The target was a lipoyl-binding domain-containing protein from Actinomycetota: MEIRATRSGYMVFWKGPDGDSVVEGRVVASMEQGKGSMAITAPCSGKLEILFDRGMTKDGRLLATANAG

The starting design was a 94-residue minibinder: SMSLEELIREAIRMARRFGVDTSRAEEVLRELESRELDYDELKELKDDMMDSMSKIYIFLFSEESGATEEEIKRAEKLFDRIFRKFEERLREAQ

Structure prediction before any mutation:
């Protein structure tokens, strides 16, 4: 399942490493814009594959996948 | 090996070429250069600079900016370097 940025101008910070095992609904990253903050949660349980390690995002950028298995 | 201040100055120069308001970033730079700052002061300036960089970044995607993909990528790299240097400065101030 794909994890995509929903805002432009936010910095992404991952809460765990690439390949991490995650449970559906757990916070896996934050998106930060000065005083603004948004949590990114796992859409399913599985292995997190990070595709965009860090930096300022644009709306729709593919950040990661979470896949069973 | 550019300093935080040098990187912010570069961001201001870049933003001016696109006609973006740089007054907030200029104030951040002035504060950084004026005196030694404690952790809380640096944290506030980092938040201000992140907000400024966010606004510049969003403008660069607008048709009005005329920015090329290469210019946007350069801005992305510059903004990441500024963030990293701010985090270094904050760690040193703890």
């Amino acid at each position: 399942m794909e994890i995509r940025a929903t805002r432009s101008g936010y910095m992404v910070f991952w809460k765990g490493p690439d390949g991490d095992s995650v449970v559906e609904g757990r916070v896996v990253a934050s998106m930060e814009q000065g005083k603004g903050s948004m949590a990114i949660t796992a859409p399913c349980s599985g292995k997190l594959e990070i595709l965009f390690d860090r930096g300022m995002t644009k709306d729709g950028r593919l950040l990661a996948t979470a896949n069973a298995g | 090996s550019m300093s935080l201040e040098e990187l912010i100055r570069e961001a201001i120069r870049m933003a001016r070429r696109f006609g973006v308001d740089t007054s907030r970033a200029e104030e951040v730079l002035r504060e950084l250069e004026s005196r030694e700052l404690d952790y809380d002061e640096l944290k506030e300036l980092k938040d201000d600079m992140m907000d400024s960089m966010s606004k510049i970044y969003i403008f660069l995607f607008s048709e009005e900016s005329g920015a090329t993909e290469e210019e946007i990528k350069r801005a992305e790299k510059l903004f990441d370097r500024i963030f990293r240097k701010f985090e270094e400065r904050l760690r040193e101030a703890q």

The site on the target consisted mostly of loops, around Ser8 and Gly9, from Gln33 to Lys35, and from Arg54 to Arg61, with Met11, Phe13 and Glu32 supplied by strands. Met11, Phe13 and Met56 offered nonpolar surface, while Lys35, Arg54, Lys58 and Arg61 carried positive charge. The binder met this site with its third and fourth helices. All structures and effects on binding described here were computed, and none was tested by experiment. Each candidate was made from the best design so far, the incumbent, and compared with it.

The first candidate carried p.Phe83Val in helix 4, where the phenylalanine had rested against the target's Met11 and Phe13. Predicted affinity rose sharply, and the candidate became the incumbent. Valine kept the contact with Met11 but no longer reached Phe13. Contacts alone did not explain the gain; perhaps the aromatic ring had been too bulky for the helix to settle comfortably.

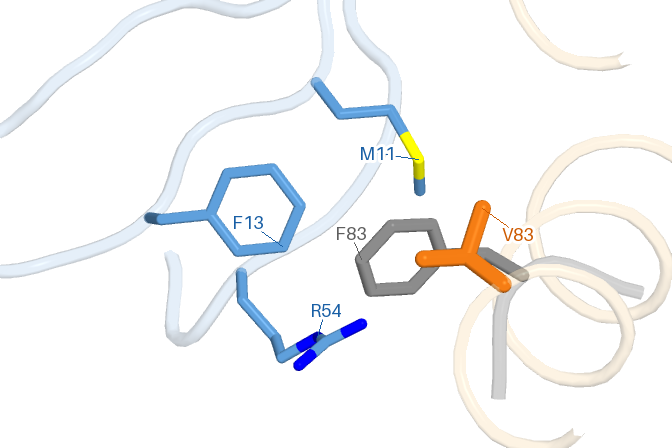
The p.Phe83Val substitution beside target Met11, Phe13 and Arg54, with the old side chain gray, the new one orange and target residues blue. Dashes in these pictures mark polar contacts in a single prediction; the text follows the consensus of the predictions, so the two can differ.

In helix 3, p.Asp47Thr/p.Tyr57Leu replaced an aspartate lying against target Gly34 and Lys35 and a tyrosine spanning target Gly9, Met56 and Thr57. This candidate was predicted to bind much more weakly. Threonine preserved the aspartate's contacts, but leucine reached only Met56. Neighboring contacts shifted, and binder Glu44 lost its salt bridge to Lys35. Removing the broad ring was a plausible cause, although either substitution could have contributed.

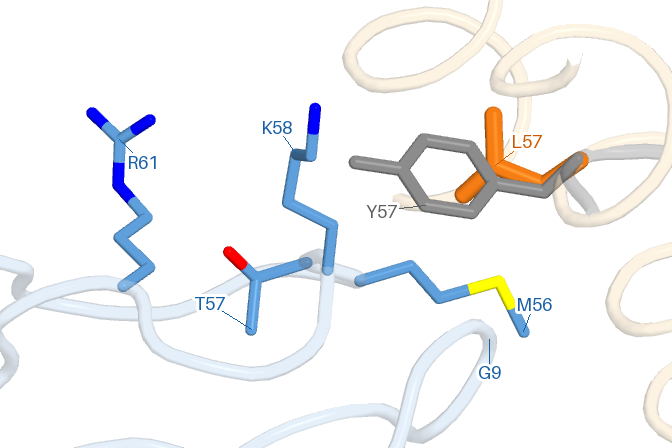
The p.Tyr57Leu substitution with target Gly9, Met56, Thr57, Lys58 and Arg61.

The pair p.Ser54Leu/p.Arg84Glu altered both helices. The serine in helix 3 had hydrogen-bonded to the target's Gly9 backbone and to Gln33, while the arginine in helix 4 lay against the like-charged target Arg54. The candidate was far inferior by the score, and no reliable binding arrangement emerged. Glutamate might have been expected to complement Arg54, so suspicion fell on leucine, whose side chain cannot form hydrogen bonds, but the effects were not separated.

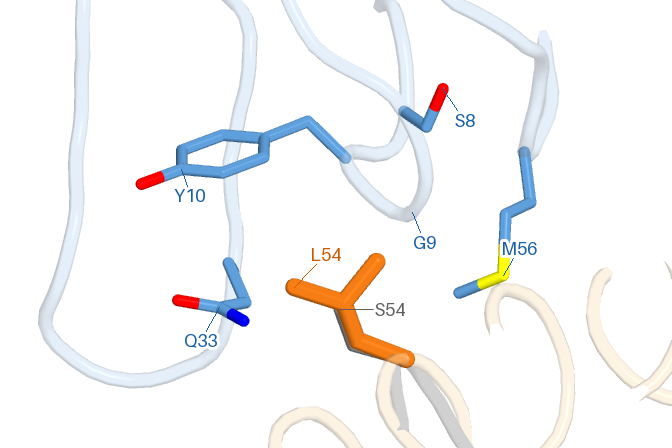
The p.Ser54Leu substitution laid onto the incumbent's pose, near target Ser8, Gly9 and Gln33.

With p.Asp51Glu/p.Ser54Thr, the same hydrogen-bonding serine changed along with a helix 3 aspartate that only grazed target Gln33 and Gly34. Predicted affinity fell. Glutamate leaned on Gln33, and threonine kept the bond to the target's Gly9 backbone and reached its Tyr10, but no longer hydrogen-bonded to Gln33. The added methyl group may have disturbed a close fit, though the glutamate could also have been responsible.

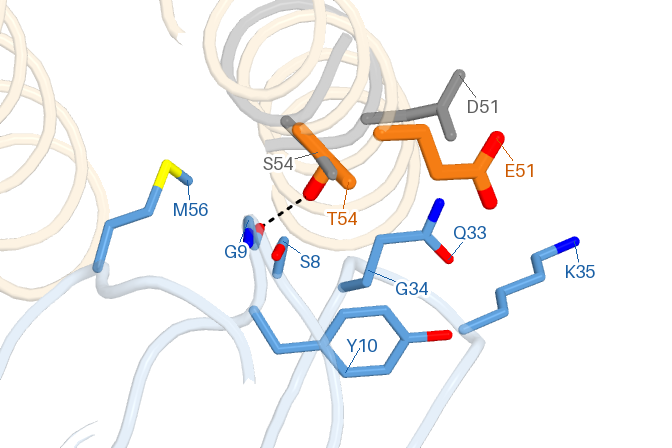
The p.Asp51Glu/p.Ser54Thr pair with target Gly9, Tyr10, Gln33 and Gly34.

Next, p.Ile58Phe/p.Glu76Gln replaced a helix 3 isoleucine touching target Ser8 and a helix 4 glutamate salt-bridged to target Arg61. The pair was predicted to impair binding severely, and the binder could not be placed with confidence. Loss of the negative charge, crowding by the new ring, or both could have accounted for this.

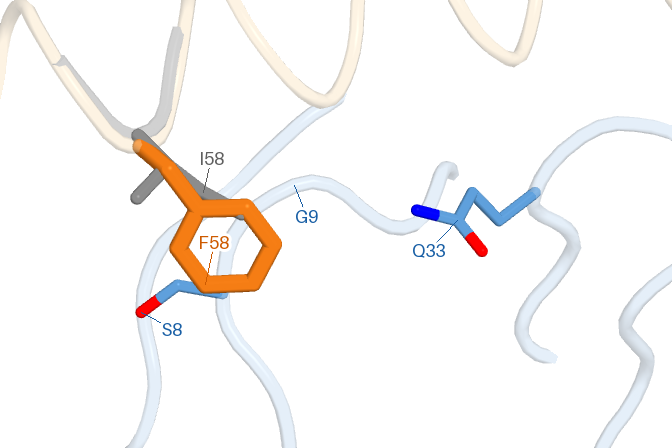
The p.Ile58Phe substitution laid onto the incumbent's pose, near target Ser8, Gly9 and Gln33.

On its own, p.Glu76Asp shortened the partner of target Arg61 while keeping its charge. Predicted affinity fell steeply. Aspartate hydrogen-bonded to the backbone of target Met56, and the salt bridge disappeared. Some contacts formed elsewhere, but binder Met50 left target Met11 and binder Tyr57 left target Thr57. Negative charge was apparently insufficient without the reach of glutamate's extra methylene group.

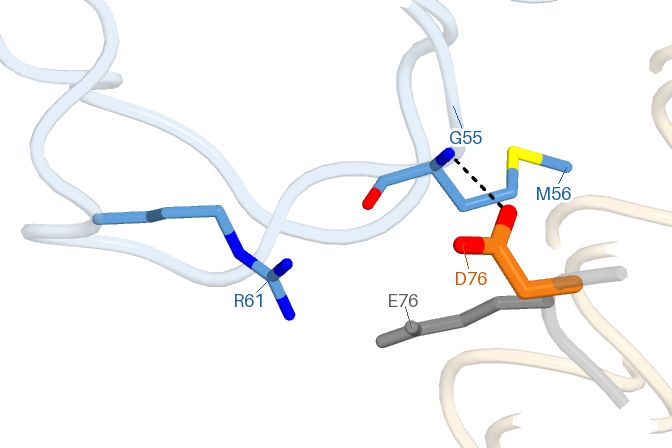
The p.Glu76Asp substitution with target Gly55, Met56 and Arg61.

In p.Asp51Gly/p.Phe61Leu, helix 3 exchanged the aspartate that skimmed target Gln33 and Gly34 and a phenylalanine resting on target Lys58. The candidate was predicted to bind more tightly and became the incumbent, carrying both substitutions forward with Val83. Glycine hardly met Gln33, and leucine still lay against Lys58. Binder Tyr57 now also reached Lys58, and binder Val83 reached target Phe13. Trimming side chains may have let their neighbors fit more closely, but neither substitution could be credited alone.

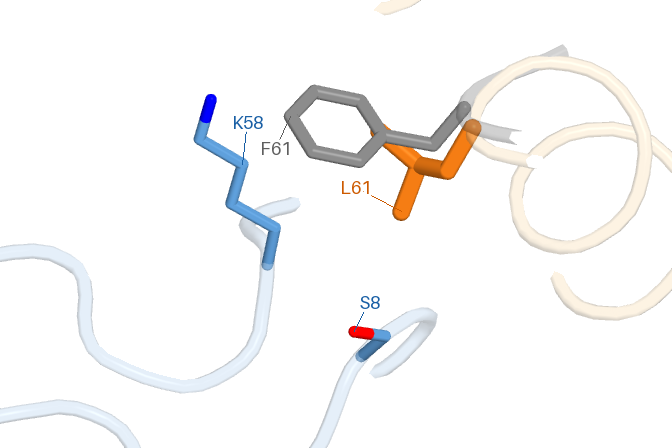
The p.Phe61Leu substitution with target Ser8 and Lys58.

The helix 3 methionine replaced in p.Met50Asp had stretched across target Met11, Glu32 and Gly34. This candidate was inferior to the new incumbent by the score. Aspartate hydrogen-bonded to the Gly34 backbone but lost Met11 and Glu32. New polar contacts elsewhere, including a salt bridge from binder Asp47 to target Lys35, did not compensate. A short, charged group was probably a poor replacement for a long nonpolar one.

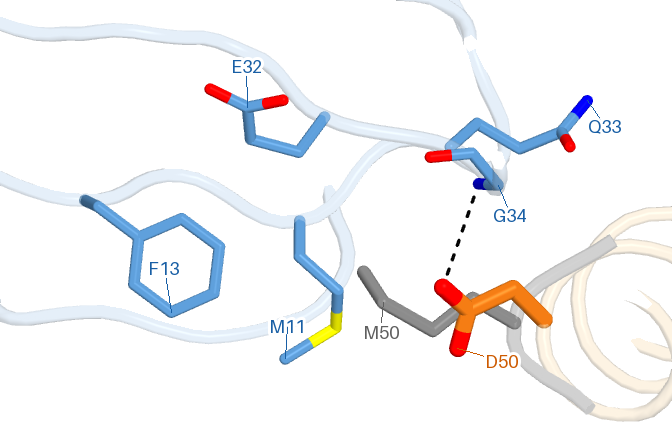
The p.Met50Asp substitution with target Met11, Glu32 and Gly34.

The combination p.Asp47Val/p.Ser54Asp changed the aspartate beside target Gly34 and Lys35 and the serine bonded to target Gly9 and Gln33. A large fall in predicted affinity followed. Valine retained its predecessor's contacts, while the new aspartate kept the hydrogen bond to Gln33 and lost the one to the Gly9 backbone. Confining a charge where a neutral hydroxyl had sat may have been costly, although a contribution from valine could not be excluded.

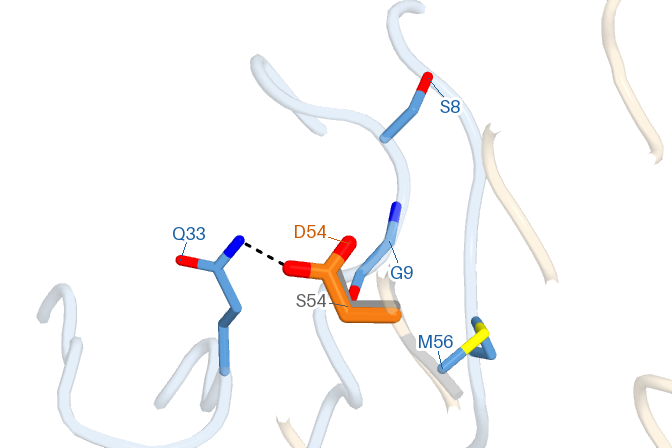
The p.Ser54Asp substitution with target Ser8, Gly9, Gln33 and Met56.

With p.Glu76Tyr, an aromatic side chain took the place of the glutamate paired with target Arg61. The candidate was predicted to bind far more weakly. Tyrosine only brushed target Met56 and Arg61, and binder Tyr57 lost touch with target Thr57 and Lys58. Together with the aspartate result, this suggested that position 76 needed both reach and negative charge.

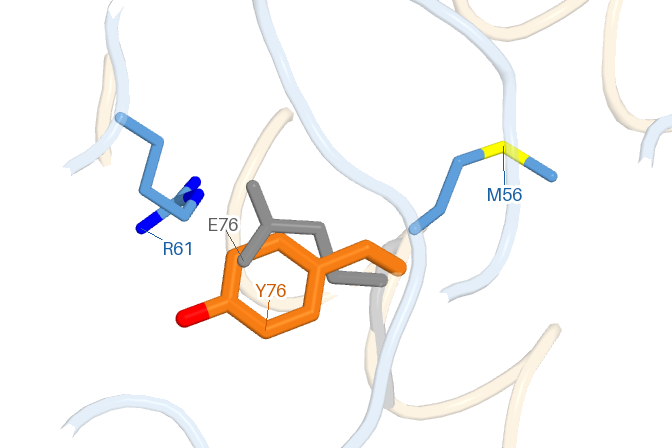
The p.Glu76Tyr substitution with target Met56 and Arg61.

The substitution p.Met50Leu put a branched hydrocarbon where methionine had touched target Met11, Glu32 and Gly34. It was predicted to impair binding. Leucine met only Gly34, and binder Asp80 also lost contact with Met11. Since leucine and aspartate gave up the same partners despite their different chemistry, methionine's length and flexibility probably mattered beyond its nonpolar character.

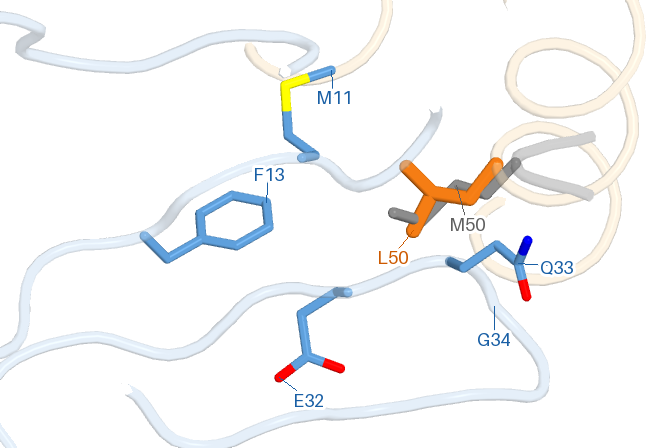
The p.Met50Leu substitution with target Met11, Glu32 and Gly34.

In p.Ile58Asn, a polar amide replaced the isoleucine next to target Ser8. Predicted affinity was essentially unchanged, and the incumbent was retained. Asparagine kept the Ser8 contact, and binder Tyr57 picked up target Gly9. This position seemed not to depend on a nonpolar side chain, at least when the size stayed similar.

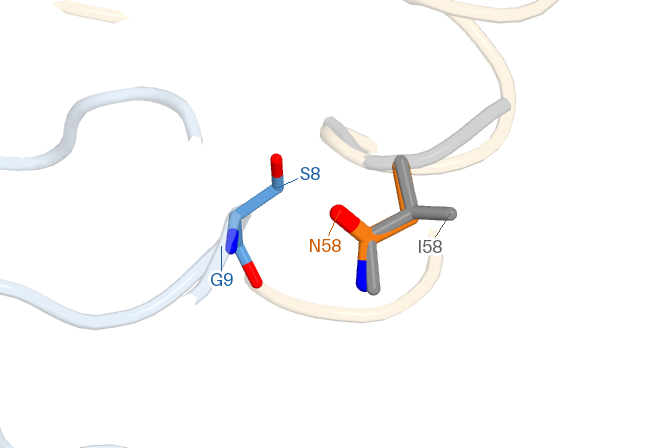
The p.Ile58Asn substitution with target Ser8 and Gly9.

The pair p.Tyr57Ile/p.Leu61Ile replaced the tyrosine lying along target Met56, Thr57 and Lys58 and the leucine that shared Lys58. By the score, the candidate was far inferior. Binder Ile57 reached only Met56, while binder Ile61 left Lys58 and made glancing contact with target Ser8. Binder Met50 and Asp80 both parted from target Met11. As with leucine at position 57, reduced coverage of this loop was a likely cause, but again the tyrosine had not been changed alone.

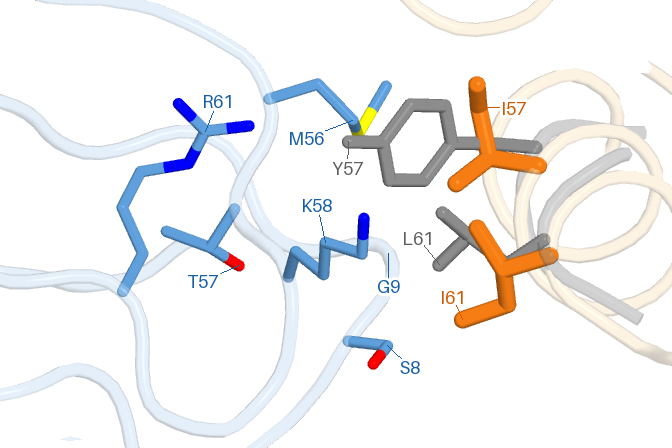
The p.Tyr57Ile/p.Leu61Ile pair with target Ser8, Met56, Thr57 and Lys58.

In helix 2, p.Arg24Glu reversed the charge of a residue that had no persistent contact with the target. The candidate was about level with the incumbent by the score and was not carried forward. Glutamate likewise found no lasting partner, and the position was presumably too remote for its charge to matter.

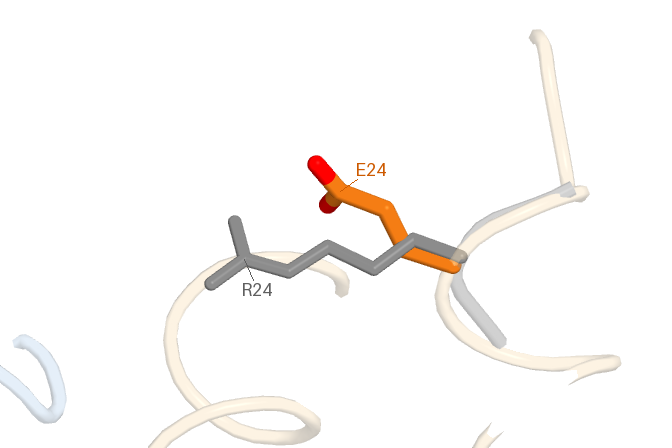
The p.Arg24Glu substitution, with no target residue near enough to be drawn.

With p.Leu61Glu/p.Val83Tyr, the leucine against target Lys58 and the valine against target Met11 and Phe13 changed together. Predicted affinity fell greatly. Both new side chains kept those contacts, and glutamate added a hydrogen bond to target Ser8. However, binder Asp80 lost Met11, and binder Glu87 lost a salt bridge to target Arg54. A ring at position 83 may have displaced helix 4, consistent with valine's advantage over phenylalanine, though the new charge at position 61 could also have contributed.

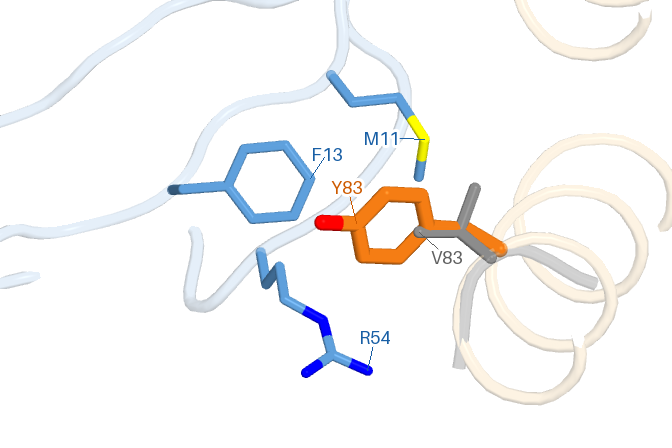
The p.Val83Tyr substitution with target Met11, Phe13 and Arg54.

In p.Ser54Asn/p.Ile58Asn, amides replaced the serine bonded to target Gly9 and Gln33 and the isoleucine beside target Ser8. The candidate was predicted to bind more weakly. Both asparagines hydrogen-bonded to the Ser8 backbone, and binder Asn54 kept the Gly9 bond but lost the one to Gln33. Because p.Ile58Asn alone had been neutral, position 54 was the likelier source of the loss. Additional hydrogen bonds apparently did not make up for serine's compact fit.

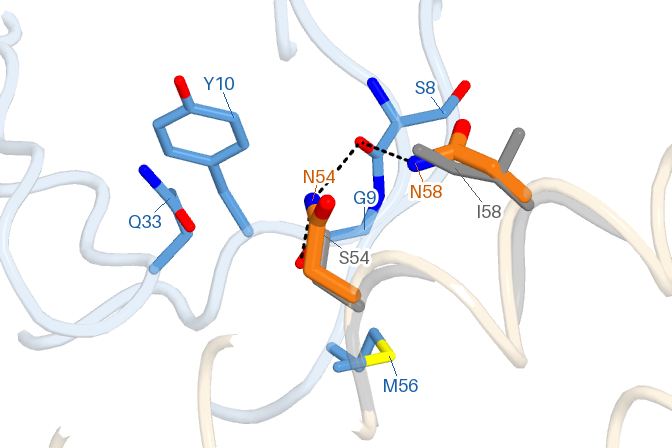
The p.Ser54Asn/p.Ile58Asn pair with target Ser8, Gly9 and Gln33.

The single substitution p.Ser54Gln exchanged the hydroxyl linking target Gly9 and Gln33 for a longer amide. Predicted affinity fell. Glutamine still touched both residues but hydrogen-bonded to neither, probably because its polar end extended past the spot that serine's hydroxyl had occupied.

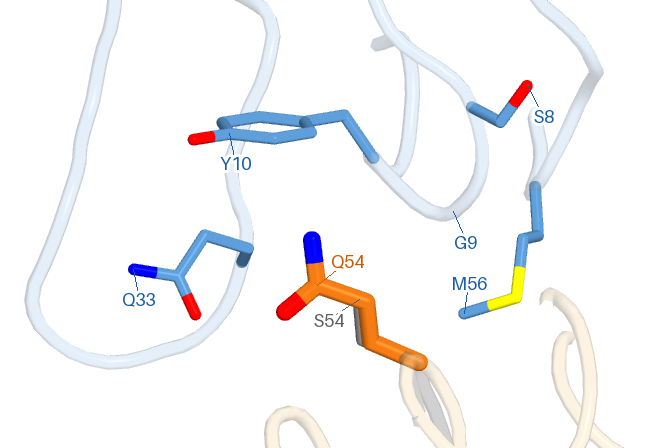
The p.Ser54Gln substitution with target Ser8, Gly9 and Gln33.

The best design overall carried p.Asp51Gly/p.Phe61Leu/p.Phe83Val, had a confidently modeled interface and was predicted to bind far more tightly than the starting design: SMSLEELIREAIRMARRFGVDTSRAEEVLRELESRELDYDELKELKDDMMGSMSKIYIFLLSEESGATEEEIKRAEKLFDRIVRKFEERLREAQ

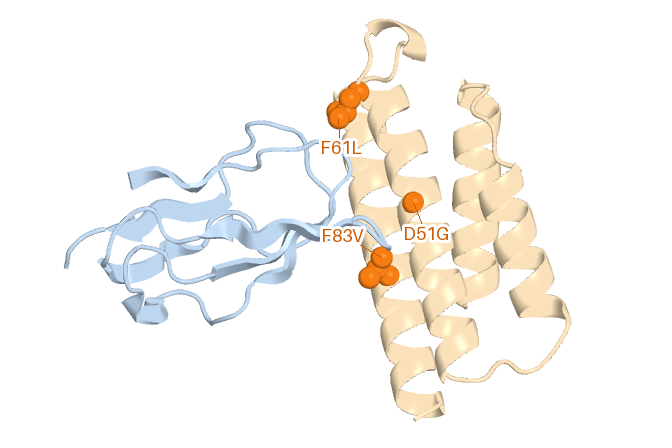
The whole final complex, with the target pale blue, the binder pale orange and side chains that differ from the start as orange spheres.

Against this target, the predictions favored side chains of well-matched size and reach. On binder helix 3, they favored a long, flexible Met50 across target Met11, Glu32 and Gly34, and a small, neutral Ser54 hydrogen-bonded to target Gly9 and Gln33. On the evidence of paired substitutions only, they also favored a broad Tyr57 along target Met56 to Lys58, and Leu61 together with Gly51. On helix 4, they favored a compact Val83 against target Met11 and Phe13, and Glu76 with the length and charge to pair with target Arg61.

The modeled interface was completed by binder Phe79 on target Met56 and by acidic binder residues, Glu44 and Asp47 beside target Lys35 and Asp80 and Glu87 beside target Arg54, though none was varied alone. Binder position 58 tolerated asparagine, and position 24 tolerated charge reversal. The predictions argued against an aromatic ring at binder position 83, a shorter side chain at 50 or probably 57, a shorter or uncharged one at 76, and replacements larger than serine at 54, even those that offered new hydrogen bonds.